The target is an oxidoreductase C-terminal domain-containing protein from Actinomycetes.

Target sequence: MPWFWSDQFDLKLQIAGLWTGHDYYVVRGVPERESFSVLYYRDDDLMAVASVNAPSDYMVVRKALTQESTIRAEDARDVSVSLRELIRPLPGNVRRRRRRP

Starting minibinder sequence: HLRLIFRYRARKTKKGKGKITKTADVIIEINEDEDGNLLIEITLTIYEKNAKGEEKKKTYSPPIPWSNKVDLERLIKFLQSFAKDLAKKAVQ

This is the structural model for those sequences.
């Protein structure tokens, strides 16, 4: 669920989730080139993303937040790997929900 | 050290079976650290007032570490426009 975004002045800022109480963040991409994402964590739980000209990262994190999934902070720094490939179930939820076979 | 604060406020009143007024107050703070890197913080506060009282909801964006090696004037103009758009959408 997108919280808000704008695409003026060759900049697109997209924010999802709520960061209240985060204790660290990871920067993925290159802020100097205005192409990056910031992923926010509390106790290694992914809570939010702010993406600048990185809509793919934004959409992956937004989806992960709505699906009780996460992305490990140590994996997120490596831009050579798509965030989509890094999605995992939340550590405290070995089943995201009951699945029908 | 650069330190800038922007504020934009929007208000909309809807008349139906009572008067409901929404006010959105957006504050953007830009700070520069010792190394010259920028830290951007965005705060949205929404007030909704009706005949029975006022409800306040406060939402923060996370801090956004931005490079100081970008066109600062363009970034400031973008953030000002962002605050305006955010406030206007929040009261709709």
């Amino acid at each position: 669920m997108p919280w808000f975004w704008s695409d003026q002045f060759d900049l697109k800022l997209q924010i999802a989730g709520l960061w209240t109480g985060h204790d660290y963040y990871v920067v993925r991409g290159v802020p100097e080139r205005e192409s990056f994402s910031v992923l926010y964590y509390r106790d290694d739980d992914l809570m939010a993303v702010a993406s600048v000209n990185a809509p793919s990262d934004y959409m992956v994190v937004r989806k992960a937040l709505t699906q009780e999934s996460t992305i490990r902070a140590e994996d997120a720094r490596d831009v050579s790997v798509s965030l989509r490939e890094l999605i995992r179930p939340l550590p405290g939820n070995v089943r995201r929900r009951r699945r029908r076979p | 050290h650069l330190r800038l604060i922007f504020r934009y406020r929007a208000r909309k009143t809807k008349k139906g079976k009572g008067k409901i007024t929404k006010t959105a107050d957006v504050i953007i703070e830009i700070n520069e650290d010792e190394d010259g890197n920028l830290l951007i913080e965005i705060t949205l506060t929404i007030y909704e007032k009706n005949a029975k009282g006022e409800e306040k909801k406060k939402t923060y964006s996370p801090p956004i570490p931005w490079s100081n090696k970008v066109d600062l004037e363009r970034l400031i103009k973008f953030l000002q426009s962002f605050a305006k758009d955010l406030a206007k959408k929040a009261v709709q």

All structures here are computed, and every gain, loss or neutral effect is an estimate rather than a measurement.

The first variant, P65M/F78W, is predicted to bind far worse than the starting design. Originally, the binder's strand residue P65 rests on target Y25 and V38, and its helix residue F78 on target Q8, F9, L11 and L13. The larger replacements may crowd these sites, but the variant has no reliable pose to confirm this.

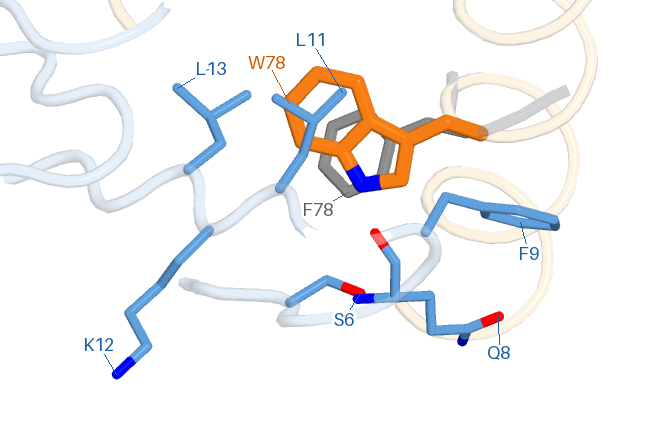
F78W overlaid on the earlier pose near target F9, L11 and L13, with the old side chain gray, the new one orange and target residues blue. These views use one predicted model apiece and draw its polar contacts as dashes; the text follows the consensus of the predictions, so the two can differ.

K58E/S61T is predicted to improve binding and becomes the best design so far. Both changes lie in the binder's interface strand, where neither original residue touches the target steadily. E58 still does not, but T61 meets target W19. Threonine's extra methyl group and preference for strands may help, though the changes are not tested separately.

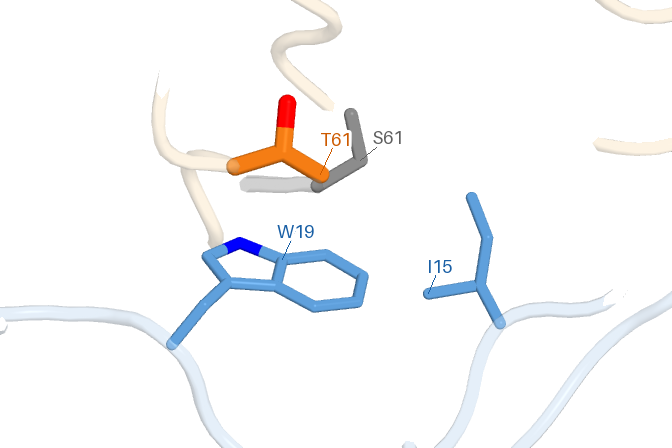
S61T with target I15 and W19.

With W66F/K89Q, the binder is predicted to bind much worse, and no dependable pose emerges. Binder W66 lies against target F36 and V52 and hydrogen-bonds to E34, whereas binder K89 has no steady contact. Phenylalanine is smaller than tryptophan and lacks its ring NH, which plausibly accounts for the loss.

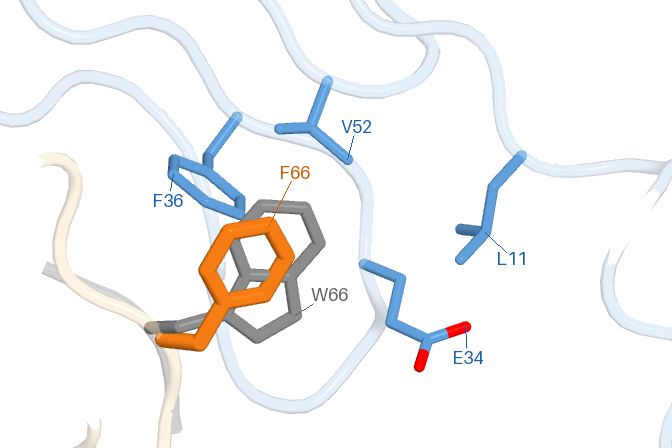
W66F with target L11, E34, F36 and V52.

P65W/S67Y/L86F is predicted to impair binding severely. Before the changes, binder P65 touches target Y25 and V38, S67 touches target P31 and E32, and M86's predecessor-free site is not involved beyond L86 resting on target F4. The aromatic replacements may be too bulky together, but the placement is too uncertain to single one out.

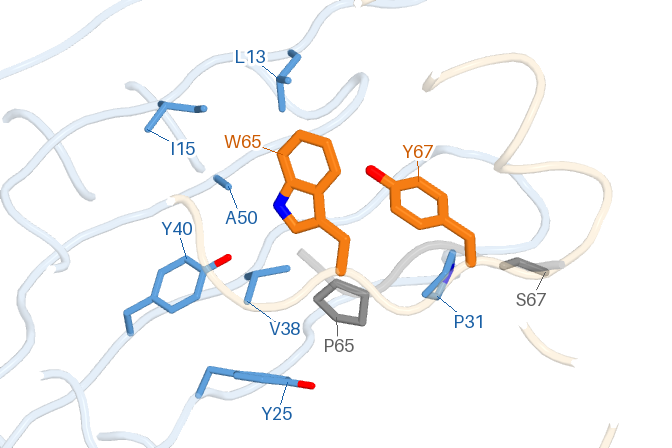
P65W/S67Y overlaid on the earlier pose near target Y25, P31 and V38.

I64E/P65E/K77L is also predicted to bind far worse and has no trustworthy pose. Binder I64 normally sits on target F36 and A50, beside P65, while K77 leans on target F9. Adjacent carboxylates would probably pay heavily for shedding water against this largely nonpolar surface.

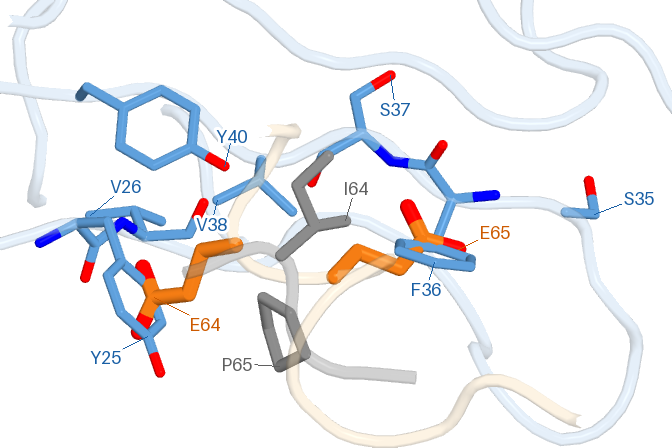
I64E/P65E overlaid on the earlier pose near target Y25, F36 and V38.

For P63F/D85Q, the prediction is worse binding. Binder F63 keeps the backbone hydrogen bond to target Y40. In the binder's helix, however, D85 hydrogen-bonds to target S6 and Q8, while Q85 only grazes F4 and S6. Losing those bonds may contribute, as may losing proline's rigidity at 63.

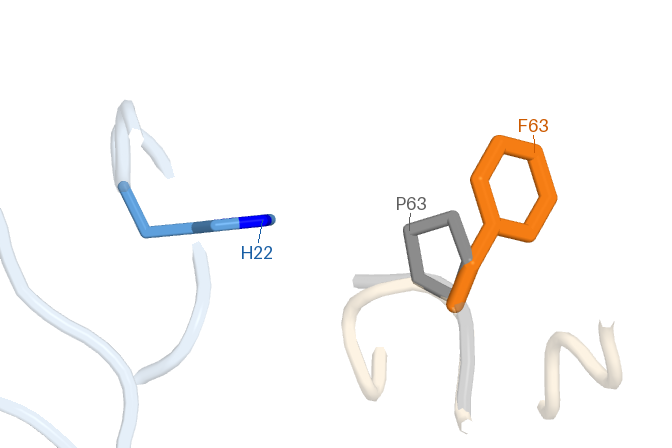
P63F with target H22.

I64V/S67T is predicted to impair binding greatly. Valine removes a carbon from the binder side chain on target F36 and A50, and threonine adds a branch beside target P31 and E32. The variant cannot be placed reliably, and the earlier contacts do not explain so large an effect from such modest changes.

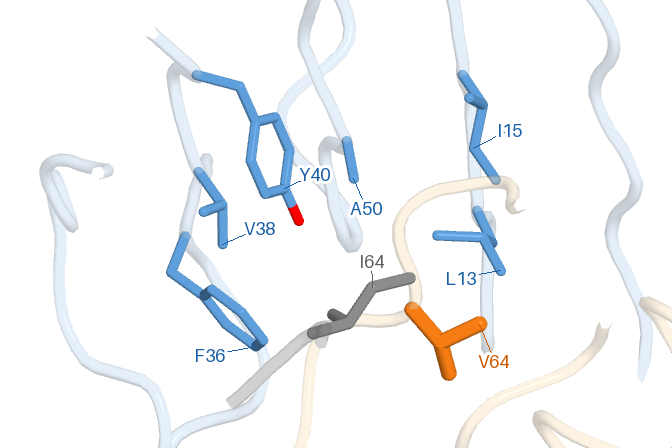
I64V overlaid on the earlier pose near target L13, F36 and A50.

P62Y/L86M is predicted to bind better and is carried forward. Binder P62 touches target W19, H22 and Y40; Y62 instead lies against I15 and Y40 and hydrogen-bonds to the G17 backbone. Nearby, binder T61 gains a backbone hydrogen bond with target W19, Y60 reaches T20 and P63 reaches W19, although P65 loses V38. Binder M86 keeps leucine's contact with target F4, so the reseated strand is the likelier source of the gain.

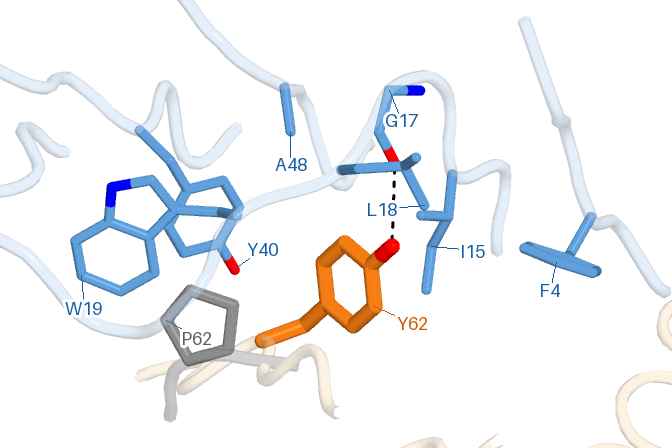
P62Y with target I15, G17, W19 and Y40.

K77R/L79M/K89Q, all in the binder's helix, is predicted to improve binding and becomes the best design so far. R77 stays on target F9, and M79 brushes target L13, which L79 does not steadily reach. K89, by now touching target W3 and F4, gives way to a glutamine that keeps F4 and hydrogen-bonds to the W5 backbone. Binder R74 gains contact with target D10 and D85 with S6, while K69 loses a salt bridge to target E32. An amide suits an exposed strand edge, but the credit cannot be divided.

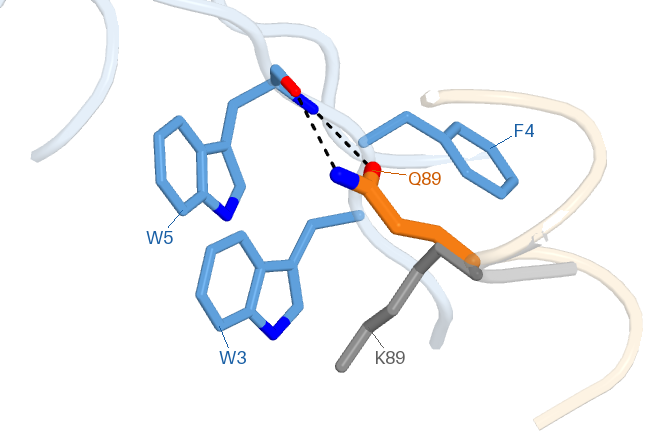
K89Q with target W3, F4 and W5.

L44Q/I64A is predicted to bind far worse than this new best. Binder L44 covers target F4, and I64 covers target L13, F36 and A50; neither replacement makes steady contact. Binder W66 also loses its packing against target E34. A polar glutamine and a tiny alanine probably leave both hydrophobic patches poorly covered.

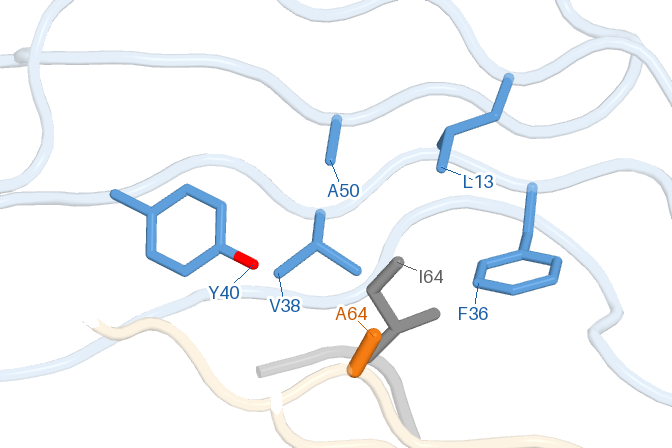
I64A with target L13, F36 and A50.

L44V/Y60H/P65E is predicted to impair binding sharply, leaving no credible pose. It shortens the binder residue on target F4, shrinks the ring on target L18, W19 and T20, and puts a charge where P65 now meets target Y25 and V27. Any of these could be costly.

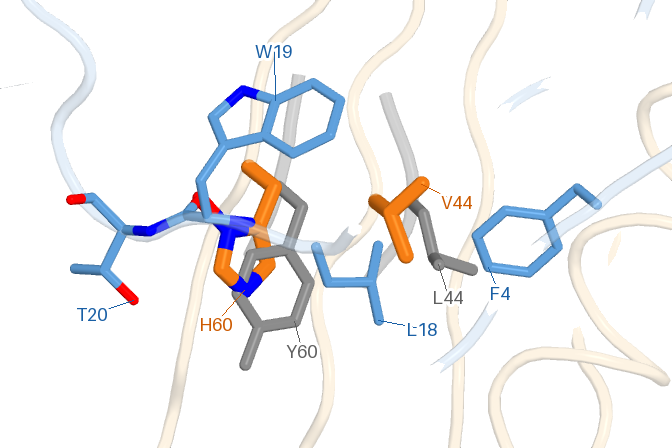
Y60H and L44V with target F4, L18, W19 and T20.

P65W/W66N is likewise predicted to bind much worse, with its placement unresolved. Besides replacing the proline on target Y25 and V27, it removes the binder tryptophan spanning target L11, E34, F36 and V52. Asparagine can donate a hydrogen bond but cannot cover that much surface.

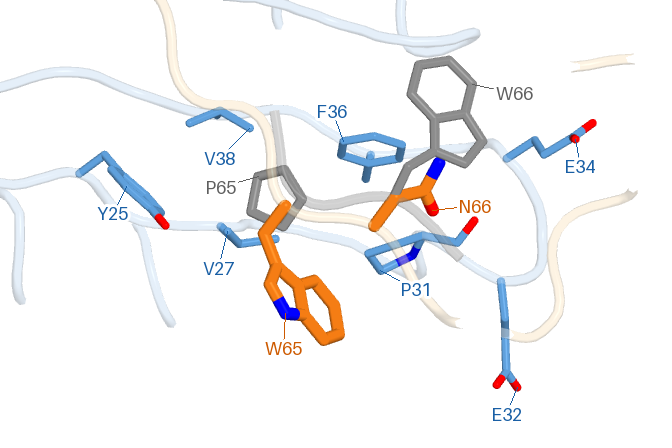
W66N and P65W with target Y25, V27, E34 and F36.

The variant P65K/F78K/D85S is predicted to impair binding heavily and yields no settled pose. Lysines replace binder P65, on target Y25 and V27, and F78, on target S6, Q8, F9, L11 and L13. Serine shortens the binder side chain that hydrogen-bonds to target S6. Burying charges at the hydrophobic sites is a likely problem.

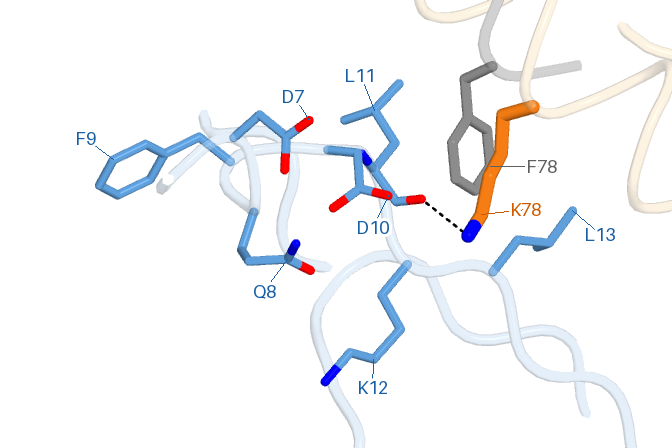
F78K with target Q8, F9, L11 and L13.

P63R/Q89Y is predicted to bind worse. Binder R63 keeps target Y25 and the backbone bond to Y40, and adds a hydrogen bond to the G21 backbone, but gives up proline's packing on W19 and Y40. Binder Y89 retains target F4 without the bond to W5, and R74 loses its salt bridge to target D10. These losses appear to outweigh the new bond.

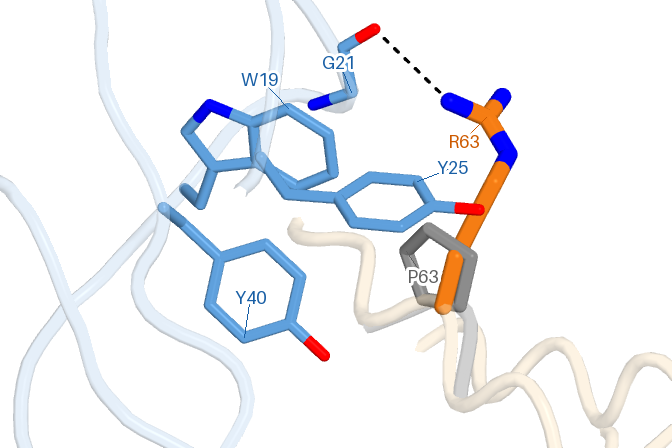
P63R with target W19, G21, Y25 and Y40.

V70Y/L75M is predicted to leave binding about the same and is not kept. In a binder loop, V70 rests on target E34, whereas Y70 only skims E32. In the helix, a faint contact shifts from target L11 to E34. Both positions seem peripheral.

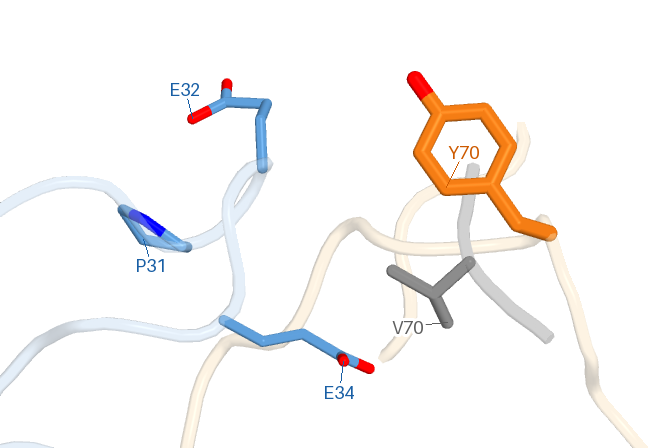
V70Y with target P31, E32 and E34.

Y62F/I64V is predicted to bind about as well, so the best design so far stands. Binder F62 loses the hydrogen bond to target G17 but keeps I15 and Y40 and adds L18, suggesting that the ring matters more than the hydroxyl. Binder V64 holds target F36 while losing L13 and A50. Valine is tolerated here, so the earlier I64V/S67T result may reflect S67T or the different surrounding sequence.

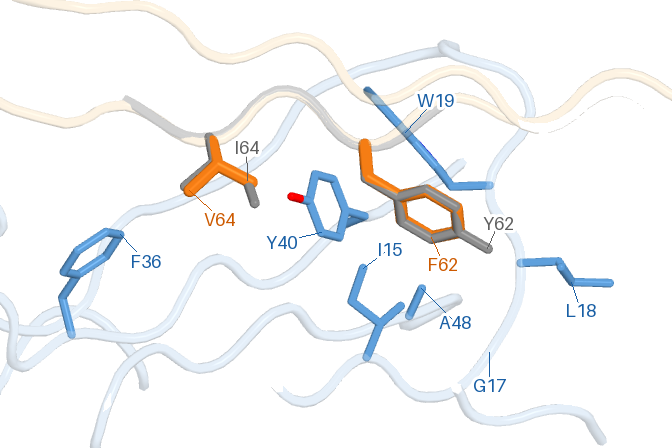
Y62F/I64V with target I15, G17, L18, F36 and Y40.

P65W/F82V/A90G is predicted to impair binding. Binder W65 touches target P31 in place of Y25 and V27. In the helix, V82 keeps target S6 and L13 but falls short of W5 and I15, which phenylalanine reaches. Binder position 90 only grazes target F4 either way. Tryptophan at 65 can evidently be accommodated in a pose, but the lost packing at 65 and 82 probably hurts.

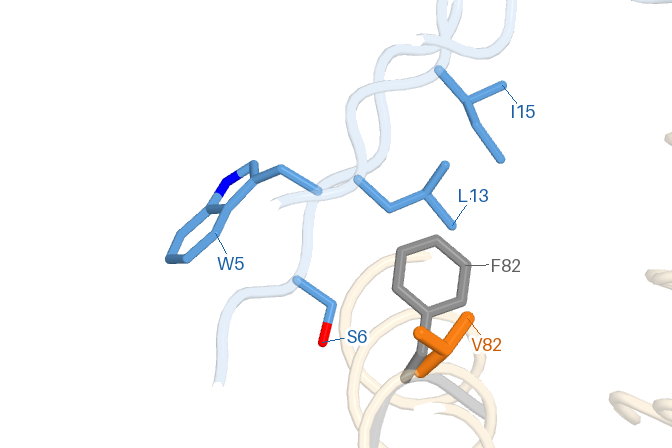
F82V with target W5, S6, L13 and I15.

Y60M/D85E is predicted to make little difference to binding and is not adopted. Binder M60 keeps target L18 but loses W19 and T20, and E85 merely brushes target S6 without aspartate's hydrogen bond. Binder R74 also loses target D10. New contacts from binder E58 to target L18 and from T61 to T20 may compensate.

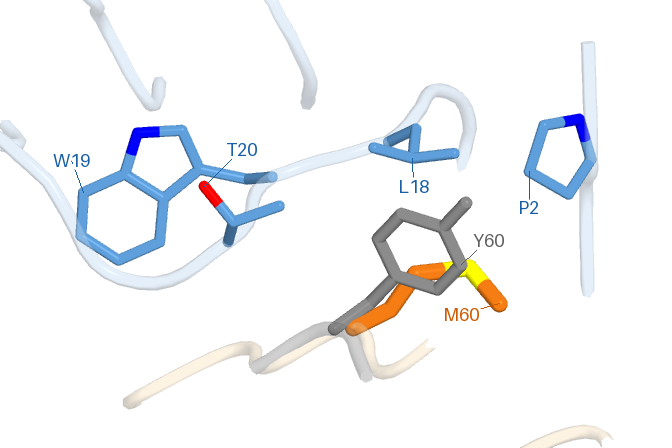
Y60M with target L18, W19 and T20.

L39W/I42E, in a neighboring binder strand, is predicted to bind worse. W39 presses on target Y25, which leucine only grazes, while position 42 remains in faint contact with target L13 and I15. Binder R74 trades contact with target D10 for a hydrogen bond to the F9 backbone. The contacts give no clear explanation, though a charge beside nonpolar residues may be unfavorable.

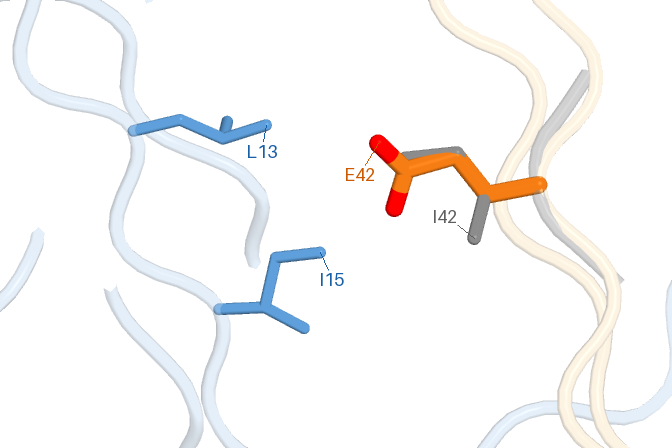
I42E with target L13 and I15.

The best design overall carries K58E/S61T/P62Y/K77R/L79M/L86M/K89Q. It is predicted to bind far better than the starting design, with a confidently modelled interface.

Final sequence: HLRLIFRYRARKTKKGKGKITKTADVIIEINEDEDGNLLIEITLTIYEKNAKGEEKKETYTYPIPWSNKVDLERLIRFMQSFAKDMAKQAVQ

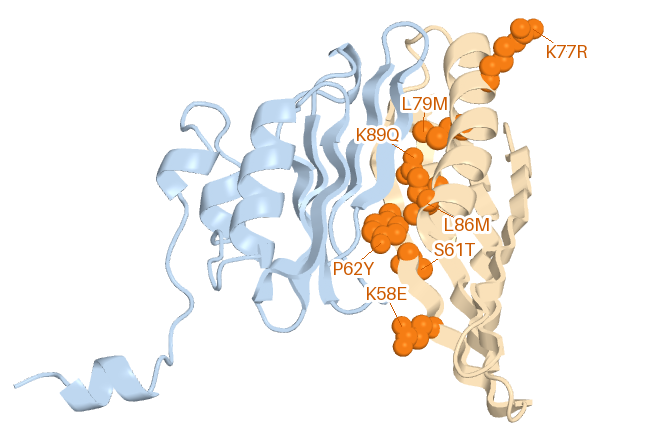
The final complex, with the target pale blue, the binder pale orange and side chains that differ from the start as orange spheres.

The predictions favor a binder that covers this target's hydrophobic strands with a strand and a helix of its own. Along the binder strand, they favor T61 backbone-bonded to target W19, an aromatic ring at 62 on target I15 and Y40, and prolines at 63 and 65 against target Y25. Position 64 suits a branched hydrophobic residue over target F36, and 66 suits tryptophan, which covers target L11, F36 and V52 while bonding to E34.

In the helix, the favored design has phenylalanines at 78 and 82 around target L13, and M86 joins the binder's strand residue L44 on target F4. Polar binder residues line the rim: R74 pairs with target D10 and E34, S81 with Q8, D85 with S6, and Q89 with the W5 backbone. Binder positions 60, 70, 75 and 85 show some latitude.

The predictions argue against charges at binder positions 42, 64, 65 and 78, against cutting 64 down to alanine or shrinking 66 or 82, and against replacing P63 or P65. Because every variant combines changes, these preferences are inferences rather than isolated effects.